The target is a RiboL-PSP-HEPN domain-containing protein from Actinomycetes.

Target sequence: MSTKLAAYEDFVNSTAELNLLLAVRPQSPLVPRADEAIQLENAVHRACLVLLVAHFEGFAKGALSEYVDEVCAVRPPARKVPPAFLELFTRDRIQEIASLPPGVDRVHRTRRLFTAFSALWDQERTIDPQVISSKILARQMTSLKPDVLRESFALIGIDDIIDSATLHLQDSGLSVRVDIKLEEIVNKRNLIAHGDYSVKPTSTDLEDYVKFFMAVGNAFSLCVVRAIEEACTLRPPV

Starting nanobody, numbered sequentially along the chain: DVQLQESGGGLVQAGGSLRLSCAASGSILSNSSPGWWRQAPGKEREFVARIGPRGGILLADSVKGRFTISIDSAENTLALQMNRLKPEDTAVYYCFAYNNRQYWGQGTQVTVSS

Backbone model:
């Protein structure tokens, strides 16, 4: 193991537990009837798909959060992070203030906004951890739709996370459009969540999906590590 | 006041191993991204390794697969395990951490002979 993102290591560990769950089910004597055994198998496979997608979603949010935590720990100059990253935290506060009724409280909070956030726009000032939040950034990622992922990772300077992942998979011998396959799998999860029992992923399907998400997660991790290196690699004193 | 203190440097033959330690005072390593830099004679300082506040690991390309960075919270130390050492690894190795300000050790010499 060399360079790694902690969020990706957590995701990889979560897939190992899924594999153990799938292995236990074929040898279980807990279901006495053959038709019930088939129903159990399908139910376990549907649950595994839902968990796998949930684990990947947690990974993607965790990767964004890990970038913010590194920035907070290193406190680089503001010029080292994307302007859109800084604008997000200013915008969130503006929206909060705009929702208040006109009056003294709104005026006071507006003054505090300009006092607290003006330093972010001086490119040589160091990042103040108190004005940025990993939770606010992770909240921008509302789904695993490819465009939502693109927009979310653009906030940390990754121009097109989905195209980058597709190219990475092609370079490793996996000729798959990440946007298309990701939407296919997520749509199946959504159907299961809405009670569509006709969705019956096989164990072979689940092995393929685990392989896919591990490869995409690795590609995302490489992009995020590069973003962290760009923001957080400071020269030592002479 | 010494707040980061390196140990474990020395002379080793190529292919050998060394373990550097960096003892920290107080809470310098908590919620920080501590690591190692090195400087070879006549060269600029170069990044070696860093461990992030969530445990993410960043390694320079030149040391990937050979070096391992870790924190021992019981001993309040940062460690660098260096395996398969090469003459090119000869340098002064500096421990660093950031916790409200930058902290640097005095450096420890590592010399790898052929």
């Amino acid at each position: 193991m060399s360079t790694k993102l902690a969020a990706y290591e957590d995701f990889v560990n979560s897939t190992a537990e899924l594999n153990l769950l799938l292995a236990v089910r074929p040898q279980s004597p807990l279901v006495p009837r053959a038709d019930e055994a088939i129903q159990l198998e399908n139910a376990v496979h549907r649950a595994c798909l839902v968990l796998l997608v949930a684990h990947f979603e947690g990974f993607a949010k965790g990767a964004l959060s890990e970038y913010v935590d590194e920035v907070c720990a290193v406190r680089p100059p503001a010029r080292k992070v994307p302007p859109a990253f800084l604008e997000l935290f200013t915008r969130d506060r503006i929206q909060e203030i705009a929702s208040l009724p006109p009056g003294v409280d709104r005026v006071h909070r507006t003054r505090r906004l300009f006092t607290a956030f003006s330093a972010l726009w001086d490119q040589e000032r160091t990042i103040d951890p108190q004005v940025i939040s990993s939770k606010i950034l992770a909240r921008q990622m509302t789904s695993l739709k490819p465009d939502v992922l693109r927009e979310s990772f653009a906030l940390i300077g990754i121009d097109d996370i989905i195209d980058s992942a597709t190219l990475h998979l092609q370079d490793s011998g996996l000729s798959v459009r990440v946007d298309i396959k990701l939407e296919e799998i997520v749509n199946k999860r959504n159907l299961i969540a809405h009670g569509d029992y006709s969705v019956k992923p096989t164990s072979t399907d689940l092995e393929d999906y685990v392989k896919f998400f591990m490869a995409v997660g690795n590609a995302f991790s490489l992009c995020v590590v590069r973003a962290i290196e760009e923001a957080c690699t400071l020269r030592p004193p002479v | 006041d010494v707040q980061l203190q390196e140990s474990g440097g020395g002379l080793v033959q190529a292919g050998g191993s060394l373990r550097l330690s960096c003892a920290a005072s107080g809470s310098i390593l908590s919620n920080s991204s501590p690591g190692w830099w090195r400087q070879a004679p006549g060269k600029e300082r170069e990044f070696v390794a860093r461990i992030g506040p969530r445990g993410g690991i960043l390694l320079a390309d030149s040391v990937k697969g050979r070096f391992t960075i870790s924190i021992d919270s019981a001993e309040n130390t940062l460690a660098l395990q260096m395996n398969r050492l090469k003459p090119e690894d000869t340098a002064v190795y500096y421990c660093f951490a950031y916790n409200n300000r930058q902290y640097w050790g005095q450096g420890t010499q590592v010399t790898v002979s052929s």

Every complex described here is a computed model, and every binding outcome is a prediction rather than a measurement.

Q: Round 1 makes G52R and R54P in the starting binder's CDR2. What happens?

A: Predicted binding is reduced, so the starting design remains the current lead. The variant cannot be placed reliably. Proline cannot reproduce Arg54's hydrogen bond to the backbone of target Gly62, and arginine adds bulk where Gly52 only grazes target Glu70; either could matter.

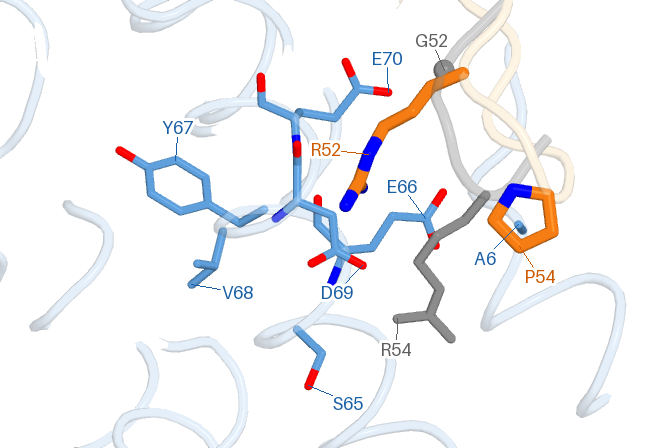
G52R and R54P laid onto the earlier pose near target Glu66, Asp69 and Glu70, with old side chains gray, new ones orange and target residues blue. The close-ups each come from a single predicted structure, whose polar contacts are dashed; only those that persist from model to model count as bonds in the text.

Q: How do P53V and L58I, both in CDR2, fare in round 2?

A: They bring a predicted gain and are kept. Val53 retains proline's contact with target Ala73 and forms a backbone hydrogen bond to target Glu70, plausibly because valine has the amide hydrogen that proline lacks. Ile58 keeps leucine's contact with target Glu229 and also reaches hydrophobic Val225. Either substitution may be responsible.

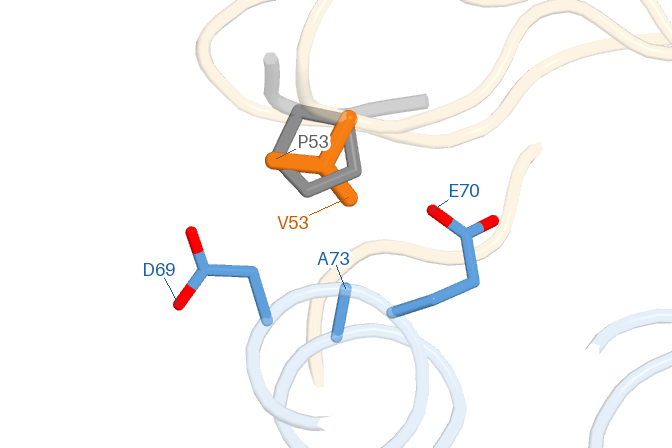
P53V beside target Asp69, Glu70 and Ala73.

Q: Round 3 pairs I58T in CDR2 with Y98F in CDR3. What follows?

A: A large predicted loss, and both are dropped. The modeled arrangement is too uncertain to read. Threonine puts a polar group where Ile58 meets target Val225, while phenylalanine lacks the hydroxyl with which Tyr98 probably bonds to the backbone of target Leu234.

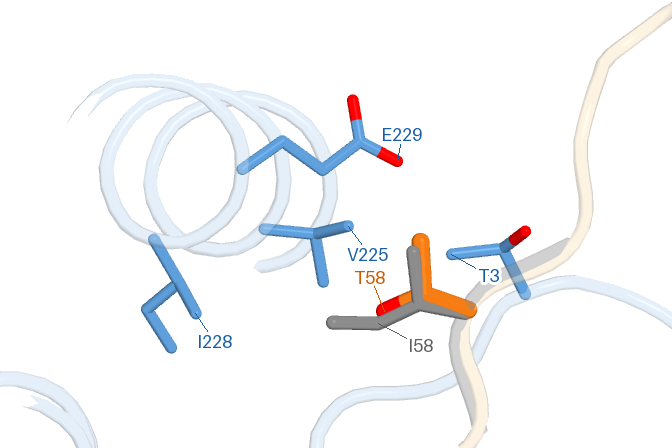
I58T laid onto the earlier pose near target Val225, Ile228 and Glu229.

Q: What do I58V in CDR2 and N99Y in CDR3 do in round 4?

A: Predicted binding is reduced and the current lead stands. With no dependable pose, explanations are tentative: valine may be too short to reach target Val225 and Glu229, or tyrosine too large where Asn99 just brushes target Ala73.

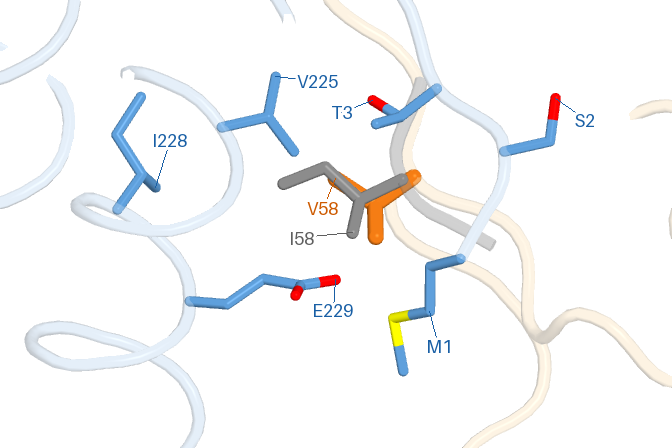
I58V near target Val225, Ile228 and Glu229.

Q: Round 5 tests G52L alone in CDR2. What is the result?

A: Predicted binding is improved, and Leu52 joins the current lead. Glycine hardly meets target Glu70, whereas leucine rests against both Glu70 and Ile228. Filling this space between helical residues with a nonpolar side chain apparently outweighs losses elsewhere, including the salt bridge from binder Glu44 to target Arg235.

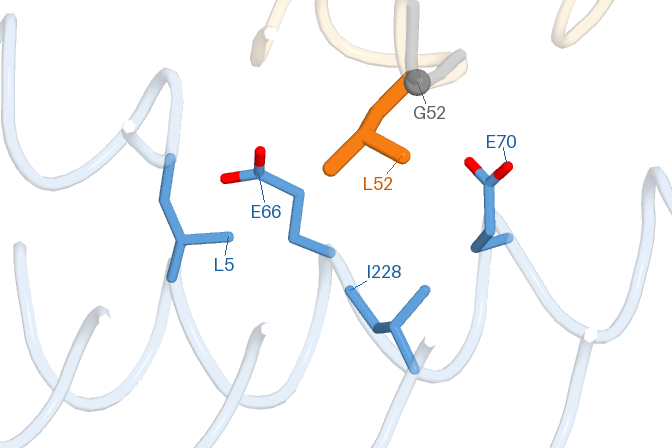
G52L among target Leu5, Glu66, Glu70 and Ile228.

Q: In round 6, how does CDR3 respond to N100G and Q102H?

A: The pair gives a predicted gain and is carried forward. Gly100 gives up asparagine's contacts with target Arg75 but preserves the main-chain hydrogen bond with target Ala73. His102 lies against target Leu234, as glutamine does, and adds a hydrogen bond to the backbone of target Val74. That bond may help, though neither substitution is tested alone.

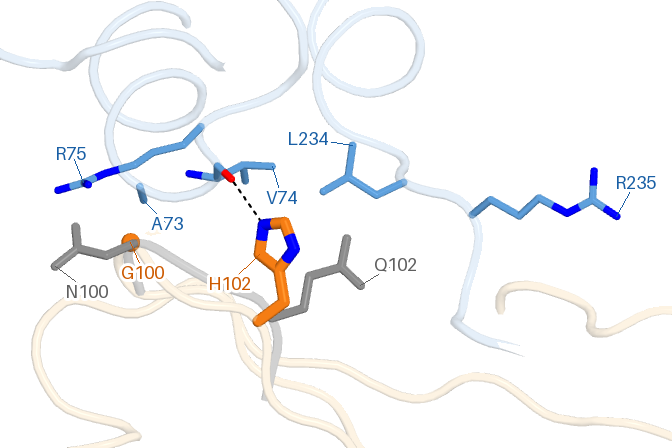
N100G and Q102H near target Ala73, Val74, Arg75 and Leu234.

Q: Round 7 combines I57V in CDR2 with G100D in CDR3. How do they compare with the current lead?

A: They produce a predicted loss and are set aside. Val57 keeps isoleucine's contacts with target Met1 and Lys4. Asp100 loses the backbone bond to target Ala73 and, despite its complementary charge, only skims target Arg75. Binder His102 also leaves target Leu234, suggesting a disturbed CDR3 loop.

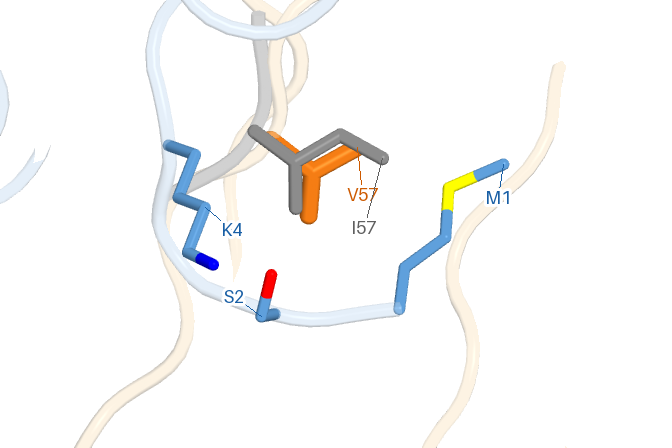
I57V beside target Met1, Ser2 and Lys4.

Q: What comes of R50H in CDR2 and H102I in CDR3 in round 8?

A: Predicted binding is sharply reduced, so neither stays. Arg50 forms a salt bridge with target Glu70 and a hydrogen bond to the backbone of target Cys232; histidine, shorter and mostly uncharged, makes neither. Ile102 loses histidine's hold on target Val74 and Leu234. Both changes plausibly contribute.

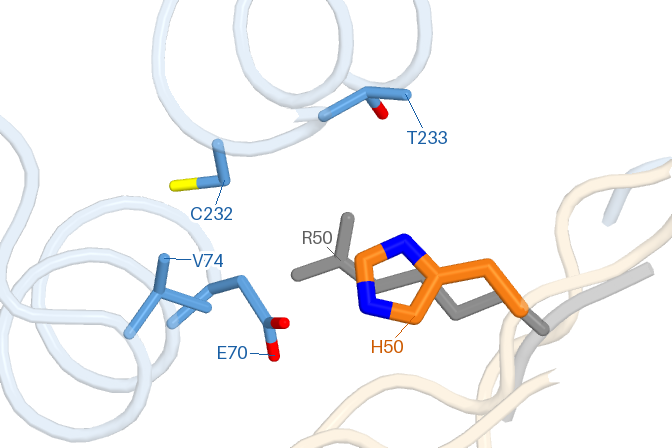
R50H near target Glu70, Cys232 and Thr233.

Q: Round 9 makes a single substitution in CDR1, S33G. What is its effect?

A: The predicted loss is large, and Ser33 is retained. Serine hydrogen-bonds to target Glu70, while glycine has no lasting contact. Binder Arg50, Arg54 and Ile57 also lose contacts, so this small hydroxyl may help seat the wider interface.

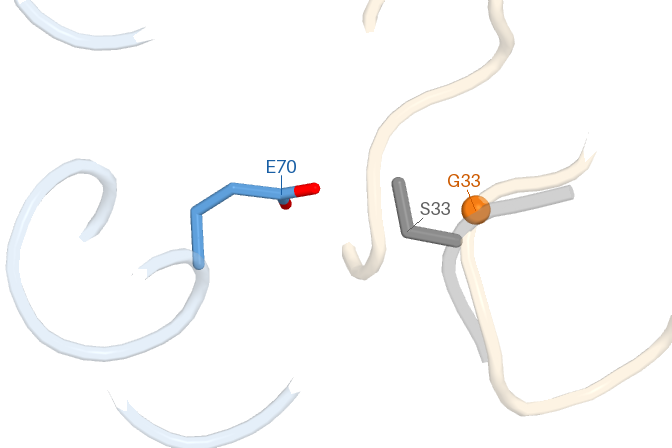
S33G beside target Glu70.

Q: Round 10 introduces L52R and I57L in CDR2, with H102V in CDR3. What happens?

A: Predicted binding is greatly reduced, leaving the current lead in place. Arg52 keeps leucine's contacts and adds a salt bridge to target Glu66 and hydrogen bonds to the backbone of Thr3 and Lys4. However, Leu57's backbone bond shifts from target Lys4 to Ser2, and Val102 trades target Val74 and Leu234 for Pro237. The new bonds may come at the cost of a better overall fit.

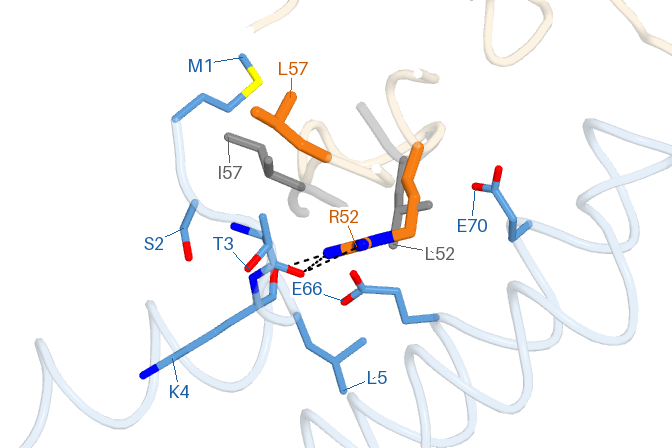
L52R and I57L near target Ser2, Thr3, Lys4, Glu66 and Glu70.

Q: How does round 11 turn out, with G56Q in CDR2 and Y98I in CDR3?

A: It ends in a large predicted loss, and both are discarded. Where Gly56 makes only glancing contact, glutamine presses against target Thr3, Lys4 and Leu5 and bonds to the Lys4 backbone. Binder Ile57 loses its own bond to Lys4, perhaps displaced by its neighbor. Ile98 keeps tyrosine's contact with target Val74 but not Leu234.

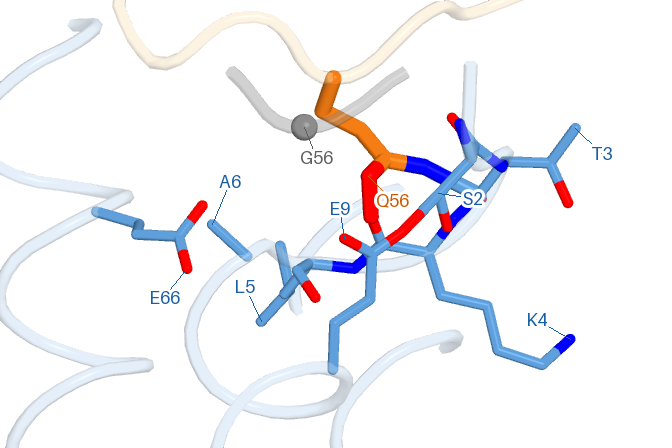
G56Q beside target Thr3, Lys4 and Leu5.

Q: Round 12 tries G56Y and Y98W at the same positions. What results?

A: Predicted binding falls steeply and the current lead holds. No trustworthy complex emerges. Both side chains grow, so crowding is possible, either near target Lys4 and Leu5 or near Val74 and Leu234.

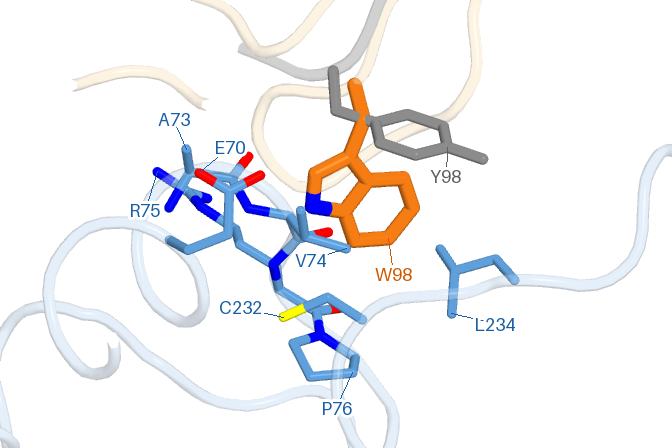
Y98W laid onto the earlier pose near target Val74 and Leu234.

Q: In round 13, L52G and I58L restore the starting residues at those CDR2 positions. What follows?

A: A large predicted loss, so Leu52 and Ile58 remain. The variant's placement is uncertain, but glycine cannot supply leucine's contact with target Ile228, consistent with round 5. Leu58 may also forfeit target Val225.

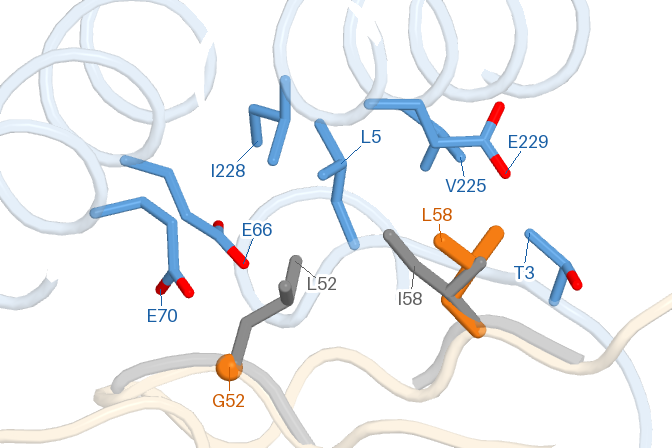
L52G and I58L laid onto the earlier pose near target Glu70, Val225 and Ile228.

Q: Round 14 combines N31G and S32A in CDR1 with Y98A in CDR3. How does it fare?

A: Predicted binding is improved, and all three are kept. Asn31 and Ser32 have no persistent target contact; Gly31 now grazes target Ala73, while Ala32 stays clear. Ala98 keeps target Val74 but releases Leu234, which framework Trp37 now engages, along with target Arg235. Alanine may make room for this, but the contacts cannot assign the credit.

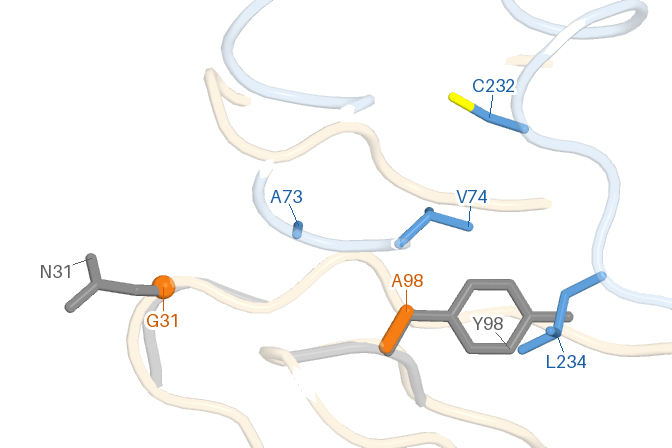
Y98A and N31G near target Ala73, Val74 and Leu234.

This variant is the best overall, with a confidently modeled interface and a large predicted gain over the start. It carries N31G, S32A, G52L, P53V, L58I, Y98A, N100G and Q102H.

Final sequence: DVQLQESGGGLVQAGGSLRLSCAASGSILSGASPGWWRQAPGKEREFVARILVRGGIILADSVKGRFTISIDSAENTLALQMNRLKPEDTAVYYCFAANGRHYWGQGTQVTVSS

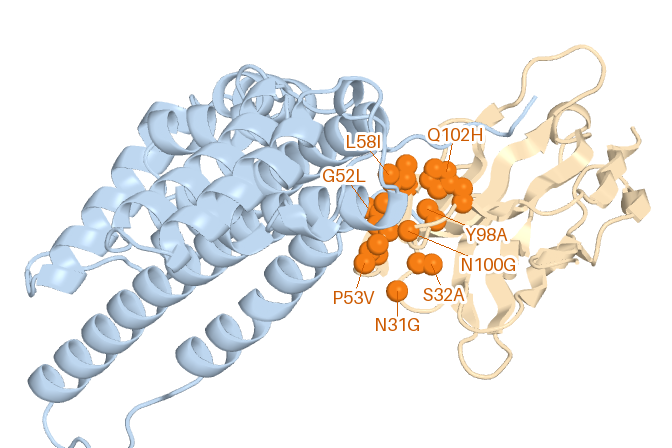
The final complex, with the target pale blue, the binder pale orange and side chains that differ from the start as orange spheres.

The predictions favor a binder that surrounds target Glu70 with a hydroxyl at position 33, arginine at 50 and a backbone hydrogen bond from Val53, while binder Arg54 pairs with target Asp69. They favor nonpolar side chains against the target's later helical residues: Leu52 at Ile228 and Ile58 at Val225. Single substitutions support Ser33 and Leu52 directly; the other preferences rest on combined changes and modeled contacts.

Binder Ile57 and Leu59 hold the target's N-terminus, and framework Trp37, Arg45 and Trp104 hold its tail from Leu234 to Pro237. Around target Ala73 and Val74, the predictions favor small residues at binder positions 98 and 100 and hydrogen-bonding histidine at 102. They argue against removing the partners of target Glu70 and, more tentatively, against arginine at binder position 52, bulk at 56, shorter side chains at 58 and aliphatic ones at 102.